The target was a DUF3077 domain-containing protein from an unclassified Pseudomonas, or possibly one domain of it. The binder was an antibody Fv, with VH and VL each numbered sequentially.

Target: MNNDLPMKSTSSNIFNVRPGLSPEDALTNASELLASAVSMGYHGAFELVGAQRDKALGILQLVEMAQMLVDQTLEKQFPAA

Starting design: VH: QVQLQQPGAELVKPGASVKLSCKASGYNFTLSEINWVKQRPGQGLEWIGNILPLNDDTNYNERFKSKATLTVDTSSSTAYMQLSSLTSDDSAVYYCARVSNGYRFSVYWGQGTLVTVSA VL: EIVMTQAAPSVPVTPGESVSISCRSSKSLQFGNNIRFLYWFLQRPGQSPQLLIYRVSNRASGVPDRFSGSGSGTAFTLRISRVEAEDVGVYYCLQGLALPYTFGAGTKLELK

Predicted structure:
Amino acid sequence: MNNDLPMKSTSSNIFNVRPGLSPEDALTNASELLASAVSMGYHGAFELVGAQRDKALGILQLVEMAQMLVDQTLEKQFPAA
Amino acid sequence: QVQLQQPGAELVKPGASVKLSCKASGYNFTLSEINWVKQRPGQGLEWIGNILPLNDDTNYNERFKSKATLTVDTSSSTAYMQLSSLTSDDSAVYYCARVSNGYRFSVYWGQGTLVTVSA
Amino acid sequence: EIVMTQAAPSVPVTPGESVSISCRSSKSLQFGNNIRFLYWFLQRPGQSPQLLIYRVSNRASGVPDRFSGSGSGTAFTLRISRVEAEDVGVYYCLQGLALPYTFGAGTKLELK
Repeated sequence: MNNDLPMKSTSSNIFNVRPGLSPEDALTNASELLASAVSMGYHGAFELVGAQRDKALGILQLVEMAQMLVDQTLEKQFPAA
Repeated sequence: QVQLQQPGAELVKPGASVKLSCKASGYNFTLSEINWVKQRPGQGLEWIGNILPLNDDTNYNERFKSKATLTVDTSSSTAYMQLSSLTSDDSAVYYCARVSNGYRFSVYWGQGTLVTVSA
Repeated sequence: EIVMTQAAPSVPVTPGESVSISCRSSKSLQFGNNIRFLYWFLQRPGQSPQLLIYRVSNRASGVPDRFSGSGSGTAFTLRISRVEAEDVGVYYCLQGLALPYTFGAGTKLELK
């Protein structure tokens, strides 16, 4: 992996993308990760009230929008059949 | 193709424990939730809990918290449910199901394991 | 815990007719911007359940378009147009909004 900047902490290496992962597989995995984040986030937001709930829902909306873009790219670039 | 392989049957004694397996193939095991569902003979479906293999995030139906323990073994792509202190009320079919919330939402079910608790 | 009620335990139907199966939740399943948390499953005799409808109205892959879902808030309907013999089985609704997830008691579709 080429990186022009030195690593700043050990936490920056928690997750690495495997070499040779196809664009389709990478996007499929990203869609699953985003969906899991949305699912966990909704369960958490359901337990909140007021401003904290509103902020959690706002974050979830951004994550859902990212998932929609990934899914749309998958549909256009790698359609079934 | 997504497959979830479950043993067909388990015969167990009252008071014992059993560990039910659900071996997954055909998808990235770590990224999708595995849900467990109970169905008593001639009756409906009851959600037991789920686990996300990626981080072991586990949720239980309160009615099963003292009965069921969900675990995964990512090296073998296998999910497990241990049922403890078995009684006749635990006699049922137990399904595992993979839920994909990602691109094109889907749910894939195992064939179910019939657990029979008998002296 | 959200209770899911399917008031009809069984519904007789003649092949070719249309039928509706109802499901009600004890609390609104509308949260955030959308209703996303209502699902329908079919369990044919001797088989595992299969997903029919997700997020109220979306057909799962491979499900014929004679199956449709609708509803909002606390009231939901699965419609089956032109019922076929293969549609016999038990239909379950499921809510996925609040833990624990809960199923309705099921509605058995019977040919007659």

The site was largely helical. It included an acidic region around E32, D71 and E75, and a more hydrophobic stretch formed by M40, Y42, H43 and F46. Below, binder residues carry VH or VL, and unprefixed residues belong to the target. All structures and outcomes came from prediction, and no binding was measured.

## Round 1: VL 99 and 101

Modeling suggested that, upon VL L99->T + Y101->L, the binder retained its affinity. In CDR-L3, threonine still packed against H43, but leucine lacked the tyrosine's hydrogen bond and only grazed that residue. VL R36 also lost its salt bridge to E64. These losses had no evident cost, but the starting design remained the baseline.

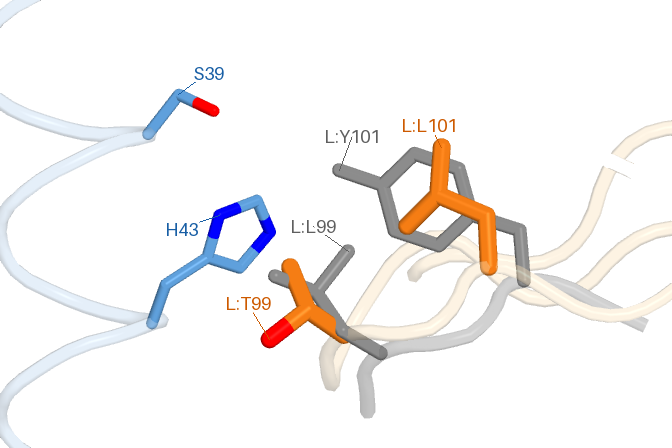
VL L99->T + Y101->L near S39 and H43, with old side chains gray, new ones orange and target residues blue. In every panel, a dashed line is a polar contact in that particular model; the text goes by what most predictions agree on, which may be fewer bonds.

## Round 2: VH 55 and 57

VH N55->L + D57->Y was predicted to leave the binder holding the target more tightly. Both CDR-H2 positions faced M40. Leucine packed where asparagine had only brushed it, and tyrosine took over the aspartate's contact. Nonpolar surface probably suited the methionine better, outweighing the loss of VH L31 packing on E32 and of the VH N101 backbone hydrogen bond to Q67. The pair became the baseline.

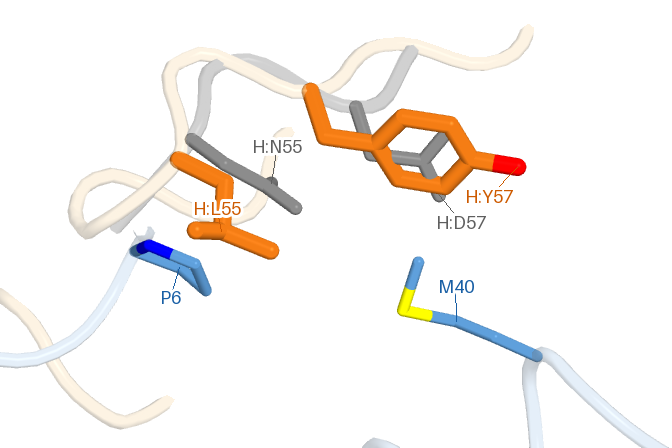
VH N55->L + D57->Y beside P6 and M40.

## Round 3: VH 57 and 98

Next came VH Y57->W + R98->K, which diminished predicted binding. Tryptophan still lay against M40, and VH L52 joined it. In CDR-H3, lysine just reached E32, while the baseline's arginine had no persistent target contact. The contacts did not explain the decline, and the pair was dropped.

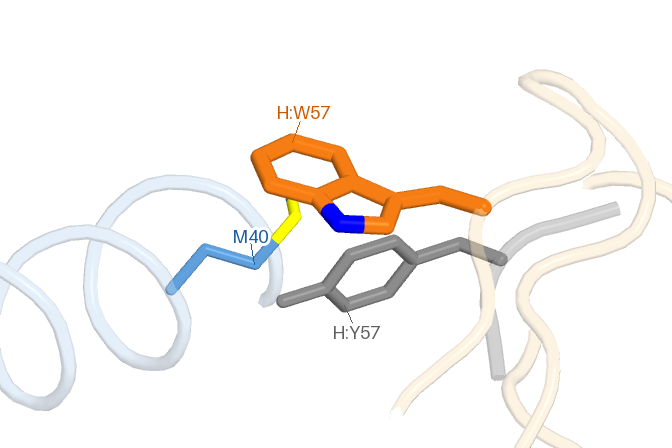
VH Y57->W beside M40.

## Round 4: VH 52 and 103

Computed binding strength for VH L52->F + Y103->T was lower than the baseline's. Phenylalanine added packing on S36 and M40. In CDR-H3, however, threonine kept only the backbone hydrogen bond to S31, giving up the tyrosine's packing on D71, L74 and E75 and its hydrogen bond to E75. VL G96 also lost a backbone hydrogen bond to H43. The losses may have outweighed the gain, and neither swap was kept.

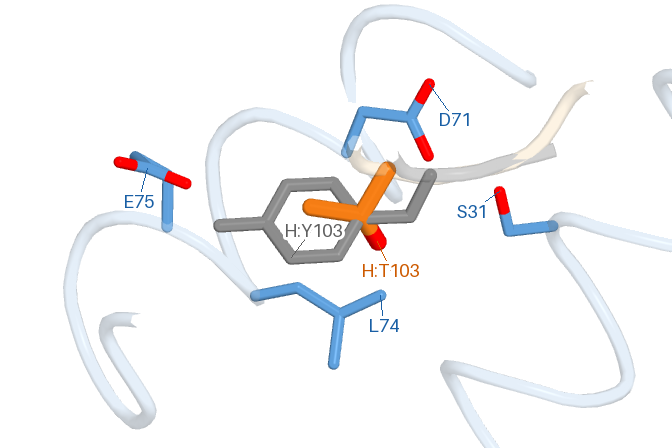
VH Y103->T among S31, D71, L74 and E75.

## Round 5: VH 52 and 57

Modeling suggested that, upon VH L52->Q + Y57->F, the binder lost affinity. Glutamine skimmed S36 as leucine had, and phenylalanine preserved the M40 packing. The VL G96 bond to H43 vanished again, hinting at a shift across the interface that could not be assigned to either swap. The baseline stood.

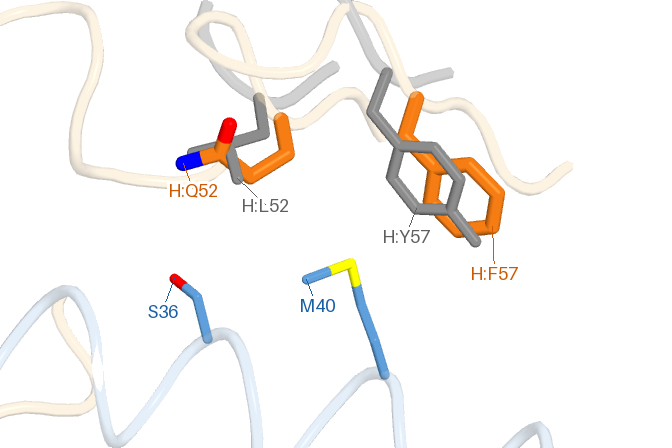
VH L52->Q + Y57->F near S36 and M40.

## Round 6: VH 102 and VL 32

VH G102->D + VL G32->V was expected to leave the binder far weaker, and no reliable bound arrangement emerged. The VH glycine had sat close to S31, E32, A35 and Q67, and the VL glycine near L57. Aspartate could have crowded the helices or repelled E32, and either swap could have strained a loop that relied on glycine's flexibility. Both were discarded.

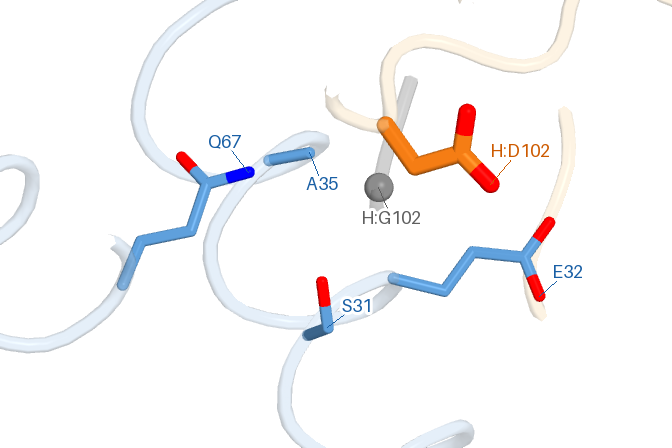
VH G102->D with S31, E32, A35 and Q67.

## Round 7: VH 101 and 103

This round examined VH N101->L + Y103->T, which left predicted binding about unchanged. Leucine extended the asparagine's A35 packing to S36 and made a backbone hydrogen bond to E32. Unlike in round 4, threonine packed on D71, L74 and E75, and it hydrogen-bonded to S31 and D71. A small residue could apparently serve here, depending on the accompanying swap. The baseline was kept.

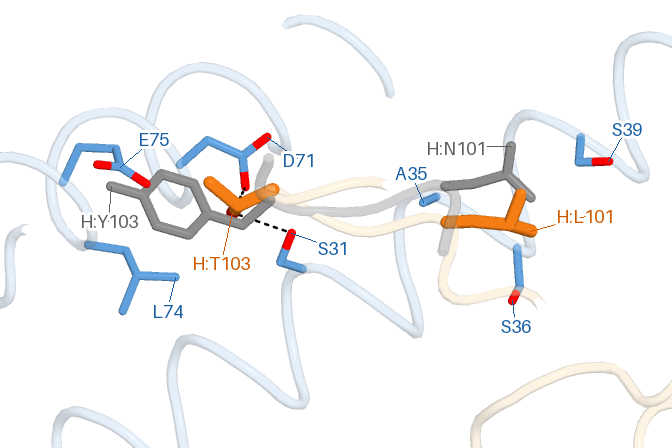
VH N101->L + Y103->T near S31, A35, S36, D71, L74 and E75.

## Round 8: VH 55 and 100

Modeled binding strength for VH L55->F + S100->P fell far below the baseline's. The leucine's M40 packing and the serine's hydrogen bond to E32 both disappeared, and neither replacement held a lasting contact. Proline has no hydrogen-bond donor and may also have bent CDR-H3. A new backbone bond from VH L31 to S36 did not compensate, and the pair was dropped.

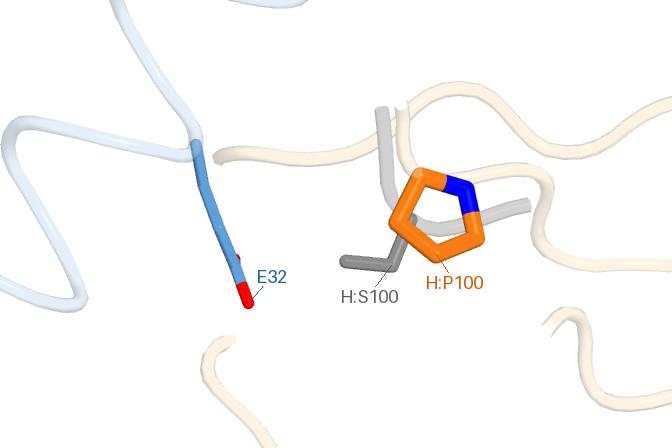
VH S100->P beside E32.

## Round 9: VH 52 and 104

Modeling suggested that, upon VH L52->I + R104->K, the binder kept about the same affinity. Isoleucine packed on M40, whereas leucine had only skimmed S36. Lysine lost the arginine's salt bridge to E75 and its packing on A80, remaining in light contact with both. Either the effects canceled or both were small. The baseline stayed.

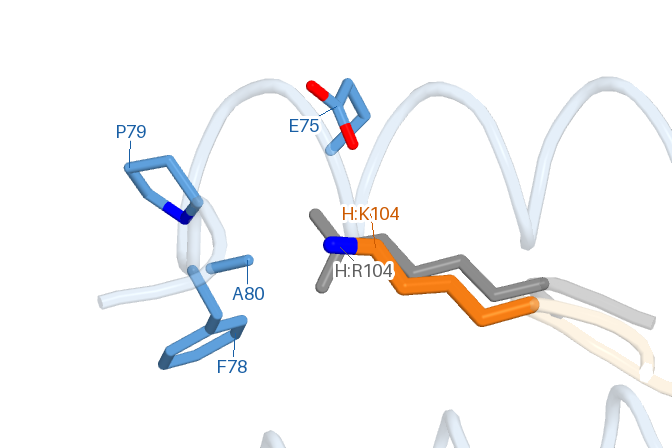
VH R104->K near E75, F78, P79 and A80.

## Round 10: VH 31 and VL 37

VH L31->F + VL F37->W was predicted to loosen binding. In CDR-H1, phenylalanine kept the leucine's packing on N29 and L33, reached P6 and made a backbone hydrogen bond to S36. VH N28 gained a hydrogen bond to N29, and in CDR-L1 tryptophan still lay on Y42. These gains left the decline unexplained, and neither swap was retained.

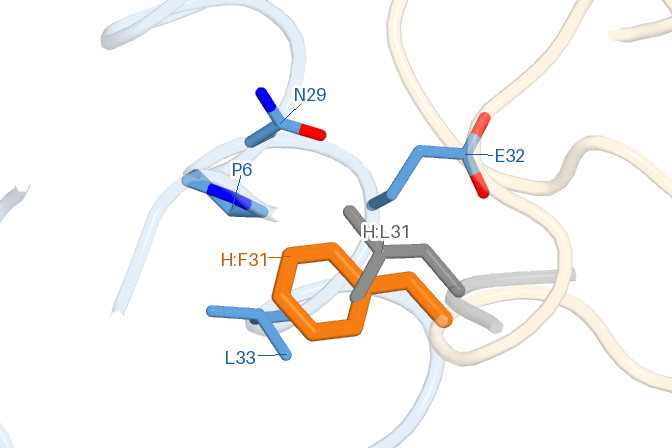
VH L31->F among P6, N29, E32 and L33.

## Round 11: VH 103 and 105

The next pair, VH Y103->H + F105->P, enhanced predicted binding. Histidine kept the S31 backbone bond and the packing on D71, L74 and E75, though not the hydrogen bond to E75. Neither residue at VH 105 held a steady target contact. VH N101 traded A35 packing for its earlier bond to Q67, and VL R36 packed on Y42 and E64. Histidine may have suited the acidic surroundings, or proline may have stiffened CDR-H3 favorably. Both entered the baseline.

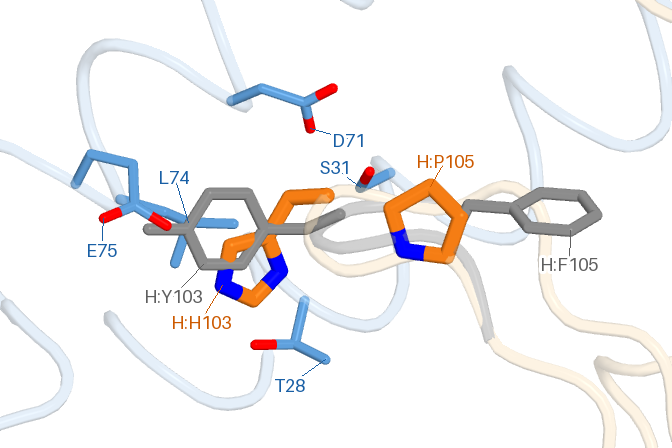
VH Y103->H + F105->P near T28, S31, D71, L74 and E75.

## Round 12: VH 104 and VL 27

Computed binding strength for VH R104->Y + VL K27->Y was level with the baseline's. The VH tyrosine gave up the E75 salt bridge and A80 packing, only brushing E24 and F78. The VL tyrosine packed on F46, which lysine had merely grazed, and VH H103 gained a hydrogen bond to D71. As in round 9, the bridge seemed expendable when contacts were gained elsewhere. The baseline was unchanged.

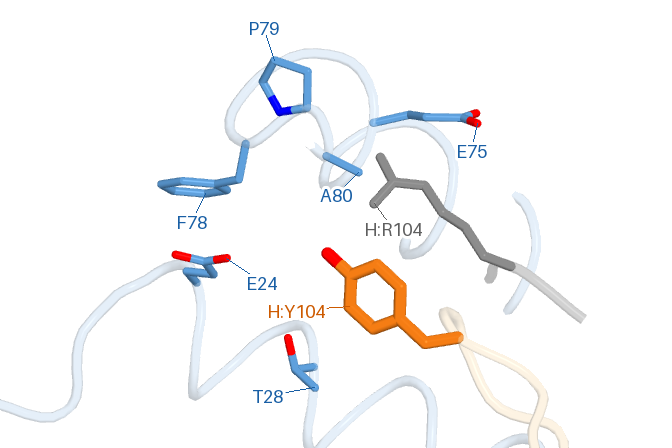
VH R104->Y near E24, E75, F78 and A80.

## Round 13: VH 57 and VL 97

Modeling suggested that, upon VH Y57->W + VL L97->F, the binder lost affinity. Tryptophan and VH L52 again packed on M40, and VH E33 gained a hydrogen bond to S39. Phenylalanine kept the leucine's contact with F46 but not Y42, while VL F31 left A45 and VL G96 lost its bond to H43. The larger ring may have unseated the VL loops, although the tryptophan had also appeared in the weaker variant of round 3. Both were dropped.

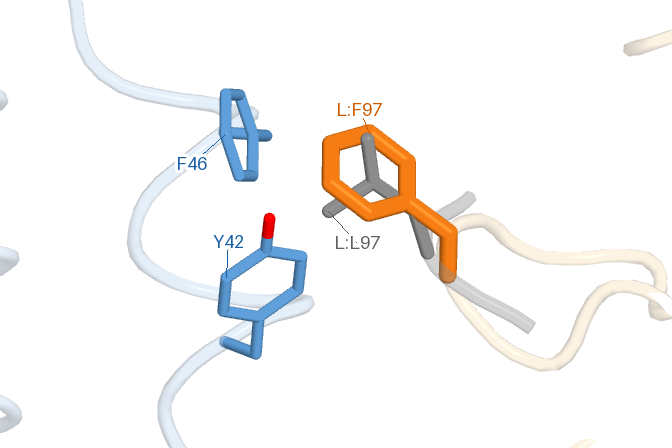
VL L97->F beside Y42 and F46.

## Round 14: VH 99 and VL 30

VH V99->I + VL Q30->L was expected to tighten binding. Neither position, in CDR-H3 and CDR-L1 respectively, made steady contact with the target before or after. VL R36 gained a hydrogen bond to Y42, so the benefit was probably indirect, perhaps through better support of the contacting loops. The pair joined the baseline.

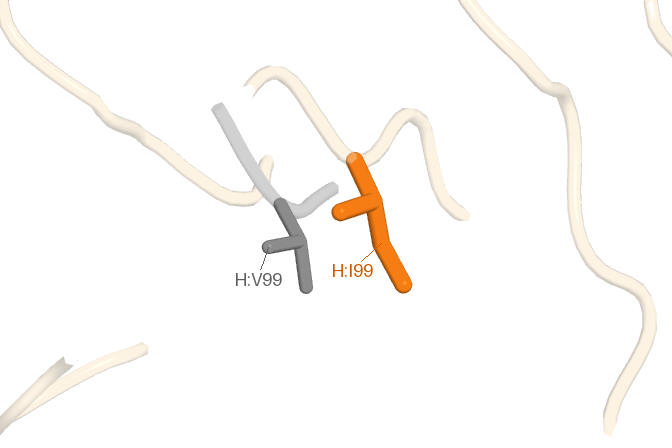
VH V99->I, with no target residue close enough to be drawn.

## Round 15: VH 57 and 103

With VH Y57->T + H103->W, predicted binding was essentially unaffected. Threonine withdrew to the edge of M40. Tryptophan kept the histidine's contacts, including a hydrogen bond to E75 that had returned in the baseline, and reached F78. VH R104 also hydrogen-bonded to the F78 backbone. These gains may have offset the thinner M40 packing, and the baseline stood.

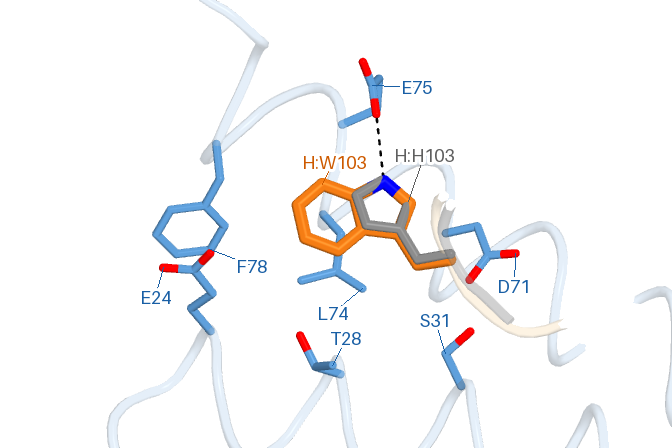
VH H103->W among S31, D71, L74, E75 and F78.

## The final design

The best design was that of round 14, carrying VH N55->L + D57->Y + V99->I + Y103->H + F105->P and VL Q30->L. Its predicted binding was far better than the starting design's, and its interface was modeled with confidence.

Final design: VH: QVQLQQPGAELVKPGASVKLSCKASGYNFTLSEINWVKQRPGQGLEWIGNILPLLDYTNYNERFKSKATLTVDTSSSTAYMQLSSLTSDDSAVYYCARISNGHRPSVYWGQGTLVTVSA VL: EIVMTQAAPSVPVTPGESVSISCRSSKSLLFGNNIRFLYWFLQRPGQSPQLLIYRVSNRASGVPDRFSGSGSGTAFTLRISRVEAEDVGVYYCLQGLALPYTFGAGTKLELK

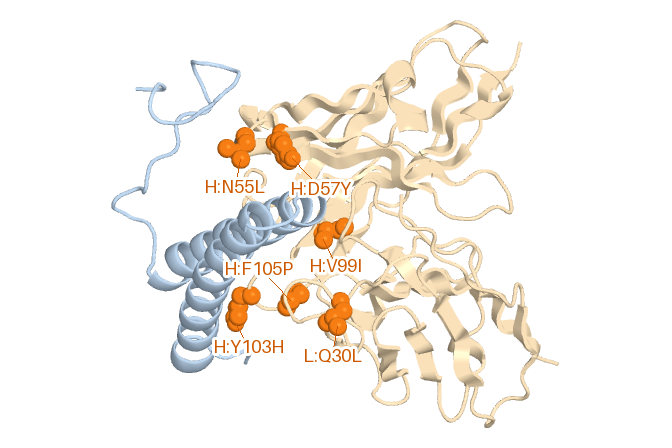
The final complex, with the target pale blue, the binder pale orange and side chains that differ from the start as orange spheres.

The predictions favored nonpolar cover for M40, supplied by VH L55 and Y57, with VH L54 and L55 also reaching M7 and VH D56 pairing with K8. The acidic region was met by donors and positive charge: VH S32, R98 and S100 at E32, and VH H103 and R104 at E75. VH 103 accepted several side chains that could pack on D71, L74 and E75, and VH 104 appeared replaceable.

Around Y42, H43 and F46, the favored design used aromatic and aliphatic residues, chiefly VL F31, F37 and L97. VL G96 hydrogen-bonded to H43, a bond missing from several weaker variants, and VL R36 linked Y42 and E64. Hydrophobic residues without direct contact, VH I99 and P105 and VL L30, also belonged to pairs that improved predicted binding.

Because every swap came with a partner, the warnings applied to pairs. The predictions most strongly disfavored replacing the glycines at VH 102 and VL 32 with aspartate and valine, and combining VH F55 with VH P100. Pairs that placed larger rings at VH 31, 52 or 57, or at VL 37 or 97, also fared worse, even when they added contacts.